The binder covers a mixed surface on a bacterial polymerase beta nucleotidyltransferase domain-containing protein: a cluster of aspartates, a largely polar helix with the loop that follows it, and a hydrophobic patch. The binder is an antibody Fv. No design here was made or assayed, so all structures and outcomes are computed.

Target: MPGKLLKEAKLKKQILKIIFRHIPKETCTIFLFGSLAQNKAYPSSDIDIGIVRDQALKNSLLVKIKQELEQVKTLRDIDVVDFSSIQDKDFLKIALKEVKIWHQTSRSRLDLNNLKKLIAG

Starting design: VH: QVQLQQSDAELVKPGASVKISCKASGYNFGIRYIHWAKQKPEQGLEWIGYIDPRYGETKYNEKFKGKATLTADKSSSTAYMQLNSLTSEDSAVYFCKRRSKLHWGQGTTLTVSS VL: DIQMTQSPASLSVSVGETVTITCRASENINNYLAWYQQKQGKSPQLLVYAASNLADGVPSRFSGSGSGTQYSLKINSLQSEDFGSYYCQHNEGFILTFGGGTRLEIK

Co-folded model of the target and the binder:
Amino acid sequence: MPGKLLKEAKLKKQILKIIFRHIPKETCTIFLFGSLAQNKAYPSSDIDIGIVRDQALKNSLLVKIKQELEQVKTLRDIDVVDFSSIQDKDFLKIALKEVKIWHQTSRSRLDLNNLKKLIAG
Amino acid sequence: QVQLQQSDAELVKPGASVKISCKASGYNFGIRYIHWAKQKPEQGLEWIGYIDPRYGETKYNEKFKGKATLTADKSSSTAYMQLNSLTSEDSAVYFCKRRSKLHWGQGTTLTVSS
Amino acid sequence: DIQMTQSPASLSVSVGETVTITCRASENINNYLAWYQQKQGKSPQLLVYAASNLADGVPSRFSGSGSGTQYSLKINSLQSEDFGSYYCQHNEGFILTFGGGTRLEIK
């Protein structure tokens, strides 16, 4: 059934496996944002994944992760955004308004909270 | 639903400039690259470049550097492609698309005629 | 820098025939390849992604295959609505590369 390949739990597992191939899971927080995080998604809605770490990802690594995600069996676009490298406060304010945590460590949780405080203050 | 709506067909004279628009809806425009492609009659597709609307960052196919200029307006969720110094070789259908596998604009036909 | 060579450039075939269209890449592209169908006057429509995955709603008579530098789109038992143009596309670091296209015409 095509619908089973789009189920959030299965897609989440596939996406995290790809990300963790490149990023040690103890060093990052990974969260869903955008329409899926807000429960406002349509069948063709994007999958928007945020990453927070102490250090921004090298651009070459981010591109590699994005390209490997093209092989996930879904027609939805999957984008990955490195929130550790974003300076556009207007984008951060909108994107971080409502998120769903997919993976978190205590260290990465603090970094996400610091970004939210910076936008608010 | 994701939609990319392009501006209407253009008929212009050689040497002029034209600006083709691509209005996006159904997603957060500011976090998705917009690609542009050219298709001459009975010829294949050529990639022109992309814009990252978040920062206005662009990358161009070398063939189109100096010919095409890509911009984006986040407040109107619209990407633009300006083509300068038009010649008959610029007569083509131009498409915008997201990086995505699925979402293309409907195309804008440009005719450069004396 | 990756070049995609698509063949044949055109074909005249009859309904019911089987067609194979190929794309050859100048280097290993690791299955980062899509196939599109384009009808006259329309935008391209996705058929296959990641070399072999059929897009939703695409008839099972279409199939994609290949790896490394060699990729194929096969259309079994061609139908009248299958005539049009076909393109492969590779994406590397968000640079898009299209094959030269294949025009499929009624014999």
């Amino acid at each position: 059934m095509p619908g089973k390949l789009l189920k959030e739990a299965k897609l989440k597992k596939q996406i995290l496996k790809i990300i963790f191939r490149h990023i040690p899971k103890e060093t990052c927080t990974i969260f869903l944002f955008g329409s899926l995080a807000q429960n406002k998604a349509y069948p063709s809605s994007d999958i928007d994944i945020g990453i927070v770490r102490d250090q921004a990802l090298k651009n070459s690594l981010l591109v590699k992760i994005k390209q490997e995600l093209e092989q996930v069996k879904t027609l939805r676009d999957i984008d990955v955004v490195d929130f550790s490298s974003i300076q556009d406060k207007d984008f951060l304010k909108i994107a971080l308004k409502e998120v769903k945590i997919w993976h978190q460590t205590s260290r990465s949780r603090l970094d996400l909270n610091n970004l939210k405080k910076l936008i608010a203050g | 639903q994701v939609q990319l709506q392009q501006s209407d067909a253009e008929l212009v004279k050689p040497g002029a400039s034209v600006k083709i628009s691509c209005k996006a809806s159904g997603y957060n425009f500011g976090i998705r690259y917009i690609h542009w492609a050219k298709q001459k009659p009975e010829q294949g597709l050529e990639w022109i470049g992309y814009i990252d609307p978040r920062y206005g960052e662009t990358k161009y196919n070398e063939k189109f550097k100096g010919k095409a200029t890509l911009t984006a307006d986040k407040s109107s969720s619209t990407a633009y492609m300006q083509l300068n110094s038009l010649t008959s070789e610029d007569s083509a259908v131009y498409f915008c698309k997201r990086r995505s596998k699925l979402h293309w604009g409907q195309g804008t036909t440009l005719t450069v005629s004396s | 820098d990756i070049q995609m060579t698509q063949s044949p450039a055109s074909l005249s075939v009859s309904v019911g025939e089987t067609v194979t269209i190929t794309c050859r890449a100048s280097e290993n592209i690791n299955n980062y390849l899509a196939w599109y169908q384009q009808k006259q006057g329309k935008s391209p429509q996705l058929l296959v992604y990641a070399a072999s995955n059929l897009a939703d709603g695409v008839p099972s008579r279409f199939s994609g295959s290949g790896s490394g530098t060699q990729y194929s789109l096969k259309i079994n038992s061609l139908q009248s609505e299958d005539f049009g143009s076909y393109y492969c596309q590779h994406n590397e670091g968000f640079i898009l590369t299209f094959g030269g296209g294949t025009r499929l015409e009624i014999k």

Binder residues carry HC or LC for heavy or light chain, numbered sequentially along each; unprefixed residues are the target's. Each round modifies the best design so far, the parent sequence.

Round 1 tries HC R32E/LC Y49F. HC Arg32 forms salt bridges with Asp46, Asp48 and Asp79, while LC Tyr49 lies against Lys73, Thr74 and Leu75, hydrogen-bonding to the Thr74 backbone. The variant scores below the parent sequence. It cannot be placed reliably, so its contacts are unknown, but glutamate among aspartates would probably be repelled.

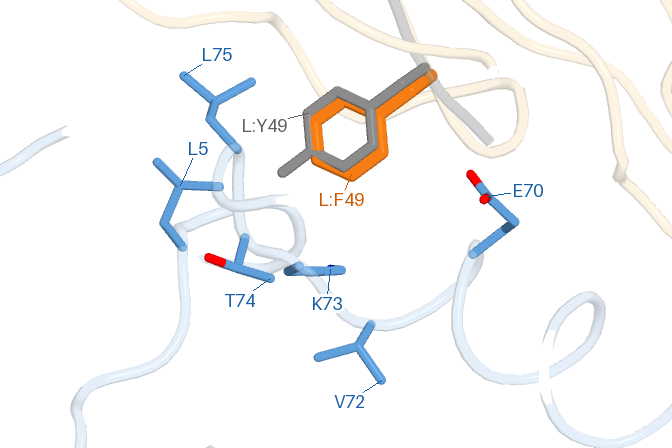
LC Y49F near Lys73, Thr74 and Leu75, with the old side chain gray, the new one orange and target residues blue. Here and below, any dashes link polar atoms that lie close in one sampled model; some don't hold up in repeat predictions, and the text doesn't count them.

Round 2 makes LC E92F/G93N in CDR-L3, where both old residues graze Gln67 and the glycine also Val63. The pair is predicted to boost binding and is kept. LC Phe92 remains peripheral, but LC Asn93 makes a backbone hydrogen bond with Gln67. That bond may help, as may removing an acid near an acidic target.

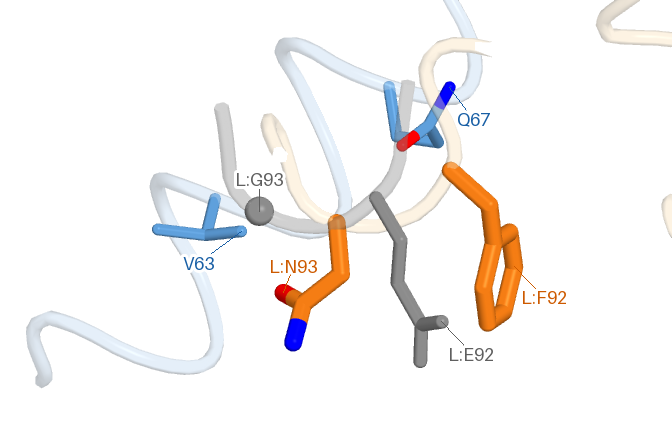
LC E92F/G93N beside Val63 and Gln67.

Next comes HC R99A/LC N91E. HC Arg99 pairs with Glu70 and bonds to the Ile78 backbone; LC Asn91 skims Gln67 and Glu70. Predicted binding diminishes. The alanine makes no lasting contact and the glutamate only brushes Gln67, so the lost salt bridge is a plausible cause.

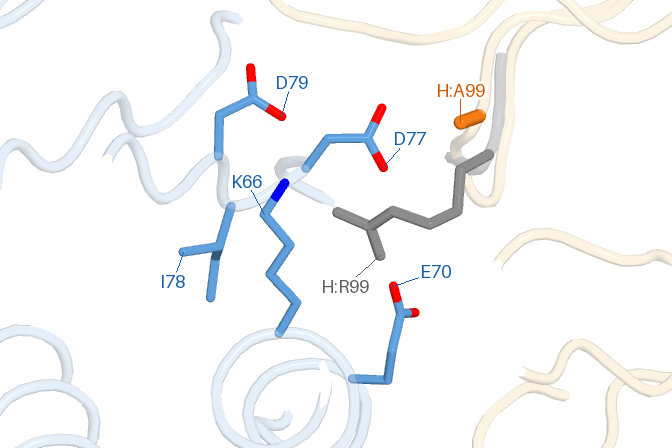
HC R99A near Glu70, Ile78 and Asp79.

In round 4, HC Y55N/LC Y32N replaces one tyrosine at the fringe of Ser85 and Ile86 and another resting on Gln67, Glu70 and Gln71. The result is about level, and the parent sequence stays. HC Asn55 has no stable contact, while LC Asn32 hydrogen-bonds to both glutamines, perhaps compensating for the ring.

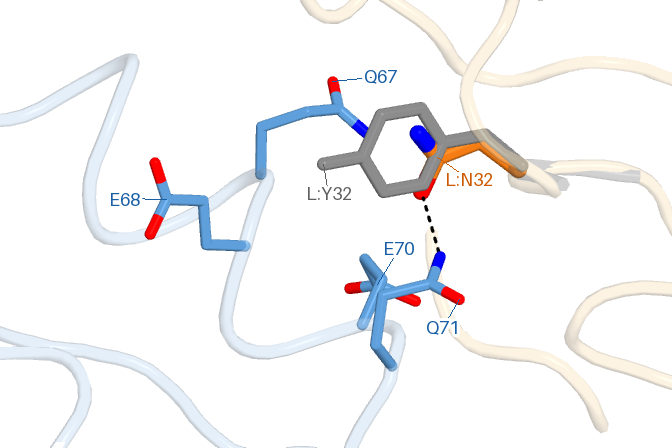
LC Y32N facing Gln67, Glu70 and Gln71.

Round 5 tests LC Y49W/F92L, altering the tyrosine on Thr74 and Leu75 and the phenylalanine grazing Gln67. Predicted binding is essentially unchanged, and neither change is kept. The tryptophan covers Lys73 through Leu75 without the backbone hydrogen bond, and the leucine leans on Gln67. Packing may offset the missing bond.

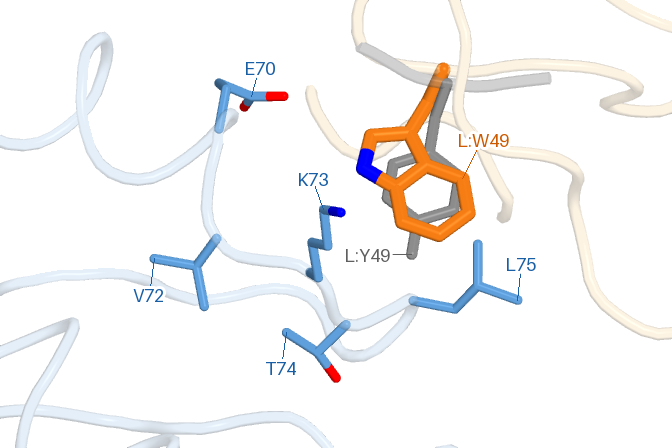
LC Y49W over Lys73, Thr74 and Leu75.

HC Y55G/R98E follows, changing the tyrosine near Ser85 and Ile86 and an arginine salt-bridged to Asp46 and Asp77. It scores below the parent sequence. The glycine makes no lasting contact, and HC Glu98 sits close to both aspartates, probably turning attraction into repulsion.

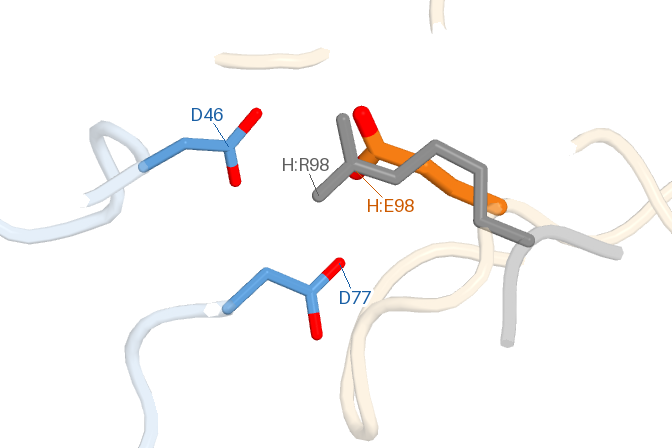
HC R98E beside Asp46 and Asp77.

Round 7 introduces HC R54L/Y55E in CDR-H2, where the arginine skims Val81 and Ile86, and the tyrosine Ser85 and Ile86. This scores above the parent sequence and replaces it. HC Leu54 settles against Ile86, Asp88 and Phe91, and HC Glu55 hydrogen-bonds to the Gln87 backbone. Leucine likely suits this hydrophobic patch, though either change could contribute.

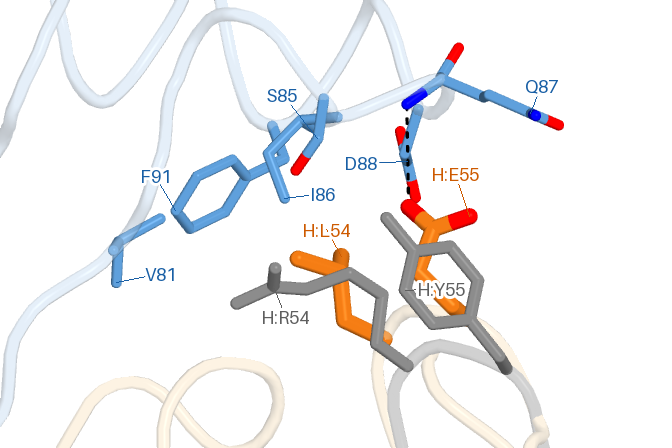
HC R54L/Y55E near Ile86, Gln87, Asp88 and Phe91.

Round 8 is LC N53D/F94Y. The asparagine rests on Lys73, the phenylalanine on Val63 and Lys66. The pair is predicted to diminish binding sharply. Yet LC Asp53 gains a salt bridge with Lys73, and LC Tyr94 a hydrogen bond with Lys66. These gains do not explain the drop, although neighboring light-chain contacts with Glu68 and Gln71 disappear.

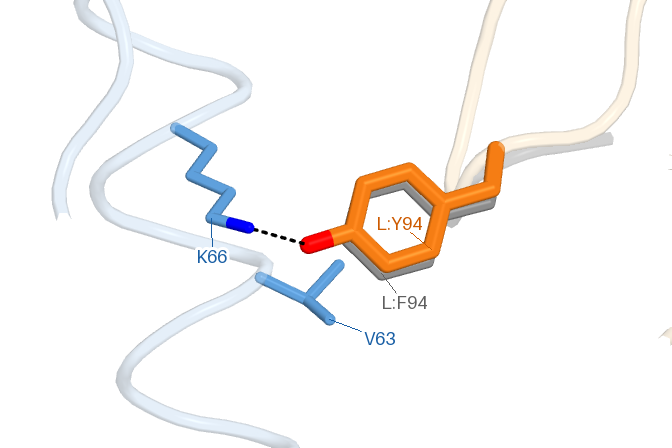
LC F94Y beside Val63 and Lys66.

Round 9 combines HC R99G/LC N31D. HC Arg99 now bridges Glu70 and Asp79, and LC Asn31 brushes Gln71. The design scores far below the parent sequence. The glycine only grazes Asp77, the aspartate finds no partner, and HC Ser100 loses Asp77. Missing positive charge is again suspect, perhaps compounded by a floppier CDR-H3.

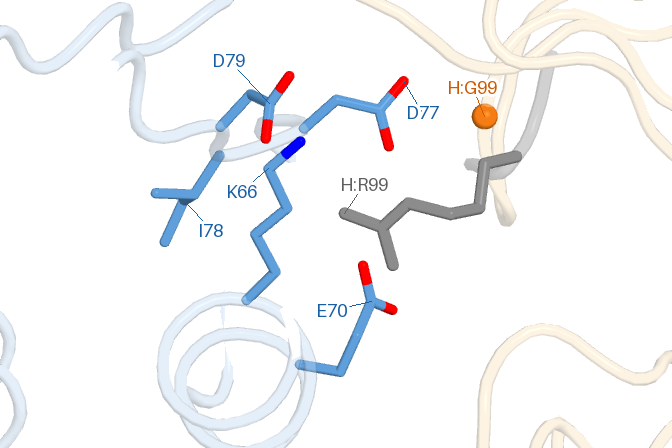
HC R99G near Glu70, Asp77 and Asp79.

With LC Y49S/F92T, round 10 revisits the tyrosine on Thr74 and Leu75 and the phenylalanine near Gln67. Predicted binding falls steeply. The threonine stays marginal, while the serine loses hold of the target loop. Given the tryptophan result, LC position 49 appears to need bulk.

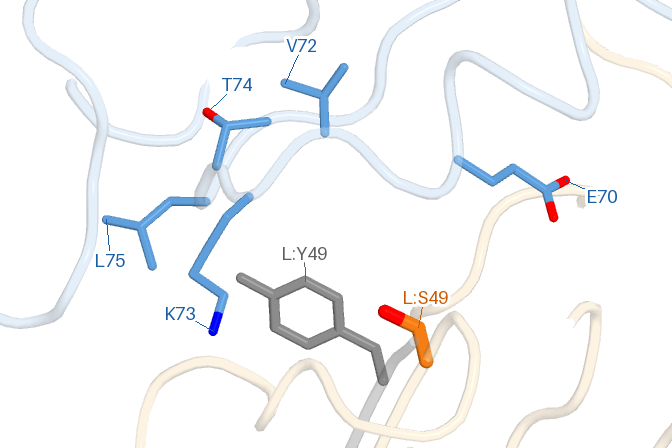
LC Y49S opposite Lys73, Thr74 and Leu75.

Round 11 brings HC N28I/G30S/LC F94L. HC Asn28 lies on Phe91, HC Gly30 has no stable contact, and LC Phe94 covers Val63 and Lys66. The set is predicted to boost binding and is carried forward. HC Ile28 meets Phe33, HC Ser30 brushes Phe91, and LC Leu94 retains Val63. HC Arg32 also adds a bond to the Ile47 backbone. Better nonpolar packing may contribute, but no change is isolated.

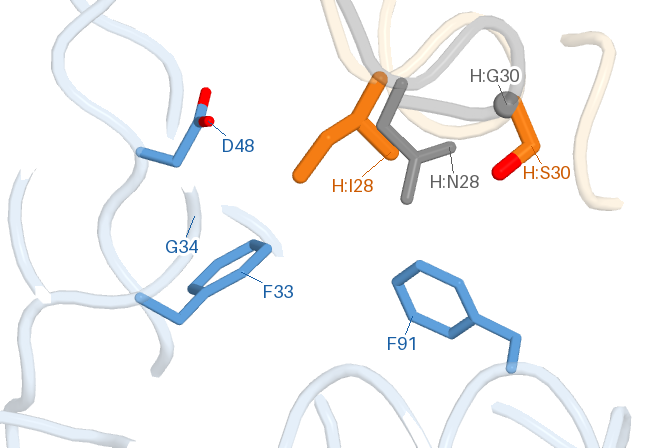
HC N28I/G30S near Phe33 and Phe91.

Round 12 applies HC R32N/R98L/LC Y32P. Between them, the arginines pair with Asp46, Asp48 and Asp77; the tyrosine lies along Gln67, Glu68 and Gln71. The variant scores far below the parent sequence. The asparagine merely grazes the aspartates, the leucine disengages, and the proline touches Glu70 instead. Lost charge pairing probably matters, and proline may also distort CDR-L1.

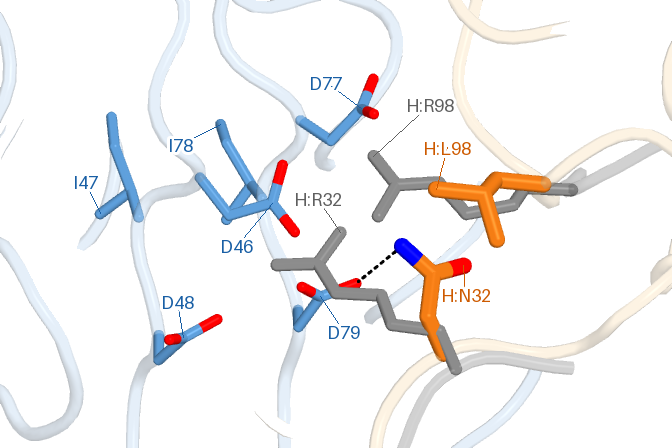
HC R32N/R98L facing Asp46, Asp48, Asp77 and Asp79.

HC L54I/LC Y49W then alters the leucine on Ile86 and Phe91 and the tyrosine spanning Lys73 through Leu75. This is predicted to diminish binding. Both replacements keep those packing partners, but the Thr74 hydrogen bond goes. Since tryptophan seemed tolerated earlier, isoleucine's branching may fit less well, though the contacts do not settle it.

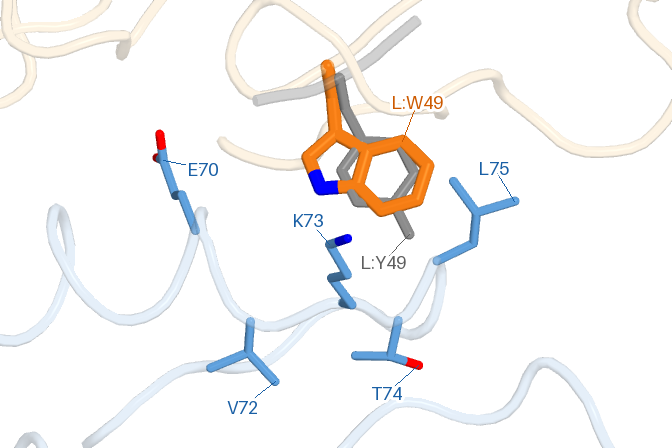
LC Y49W against Lys73, Thr74 and Leu75.

Round 14 tries HC L54H/LC F92M, changing the same leucine and a phenylalanine now resting on Gln67. It scores below the parent sequence. The histidine trades Ile86 and Phe91 for Asp88, and the methionine only skims Gln67. A polar ring may be a poor match for the hydrophobic patch.

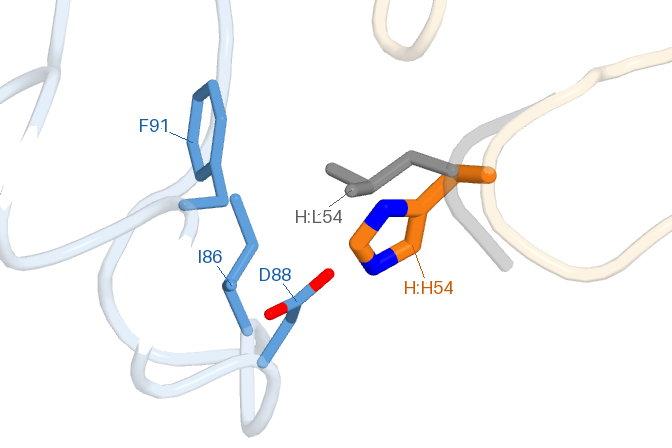
HC L54H near Ile86, Asp88 and Phe91.

Round 15 makes HC Y27H/S100E. The tyrosine brushes Asp46, and the serine nestles against Asp77 and hydrogen-bonds to it. Predicted binding diminishes greatly. The histidine makes no lasting contact, while HC Glu100 presses against Glu70, a likely source of repulsion. CDR-H1 contacts also rearrange around Phe33.

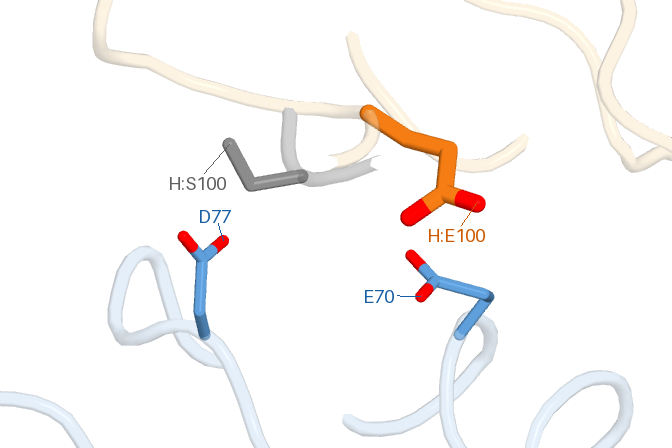
HC S100E near Glu70 and Asp77.

Round 16 tests HC I31S/D52L. The isoleucine touches Phe33, Asp48, Val81 and Phe91; the aspartate has no stable target contact. The pair scores above the parent sequence and is kept. HC Ser31 retains only Phe91 and HC Leu52 remains unengaged, so their contacts do not explain the gain. Indirect effects might: an acid is gone, HC Ile28 reaches Phe91, and HC Tyr33 meets Lys66.

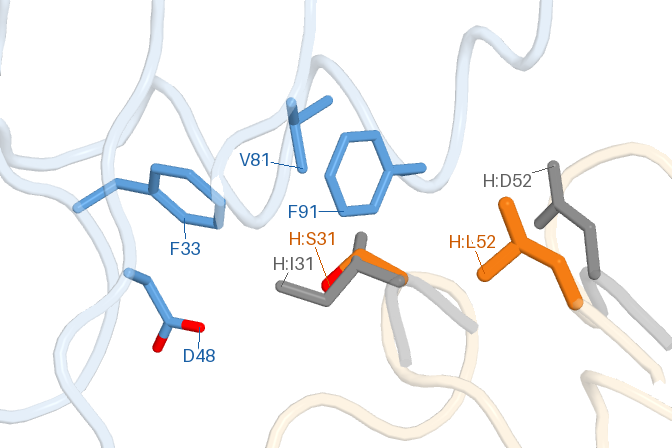
HC I31S/D52L with Phe33, Asp48, Val81 and Phe91.

This design is the best overall. It carries HC N28I/G30S/I31S/D52L/R54L/Y55E and LC E92F/G93N/F94L, and scores far above the start with a confidently predicted interface.

Final design: VH: QVQLQQSDAELVKPGASVKISCKASGYIFSSRYIHWAKQKPEQGLEWIGYILPLEGETKYNEKFKGKATLTADKSSSTAYMQLNSLTSEDSAVYFCKRRSKLHWGQGTTLTVSS VL: DIQMTQSPASLSVSVGETVTITCRASENINNYLAWYQQKQGKSPQLLVYAASNLADGVPSRFSGSGSGTQYSLKINSLQSEDFGSYYCQHNFNLILTFGGGTRLEIK

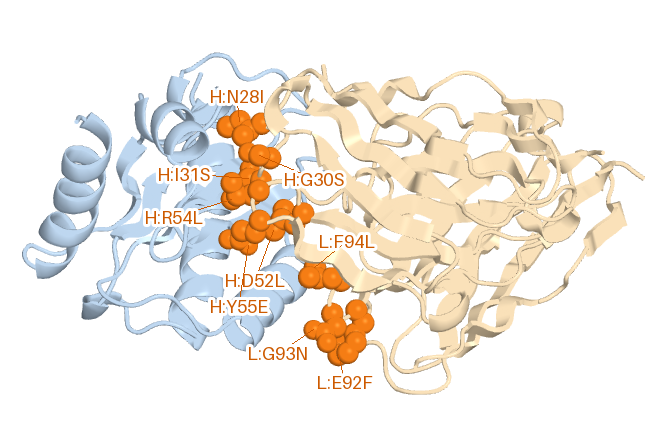
The final complex, with the target pale blue, the binder pale orange and changed side chains as orange spheres.

For this target, the predictions favor arginines at HC 32, 98 and 99 facing Asp46, Asp48, Asp77, Asp79 and Glu70, with a small hydrogen-bonding residue at HC 100. They favor aliphatic side chains at HC 28 and 54, particularly leucine at 54, against Phe33, Ile86 and Phe91. On the light chain, a large aromatic suits position 49 over Lys73 through Leu75, tyrosine or asparagine at 32 can engage the helix glutamines, and Asn93 and Leu94 complement Gln67 and Val63.

They argue against acids facing the target's carboxylates, removing the central arginines, shrinking LC 49, or assuming that an added salt bridge guarantees improvement. Because changes came in groups, each single-position preference remains an inference.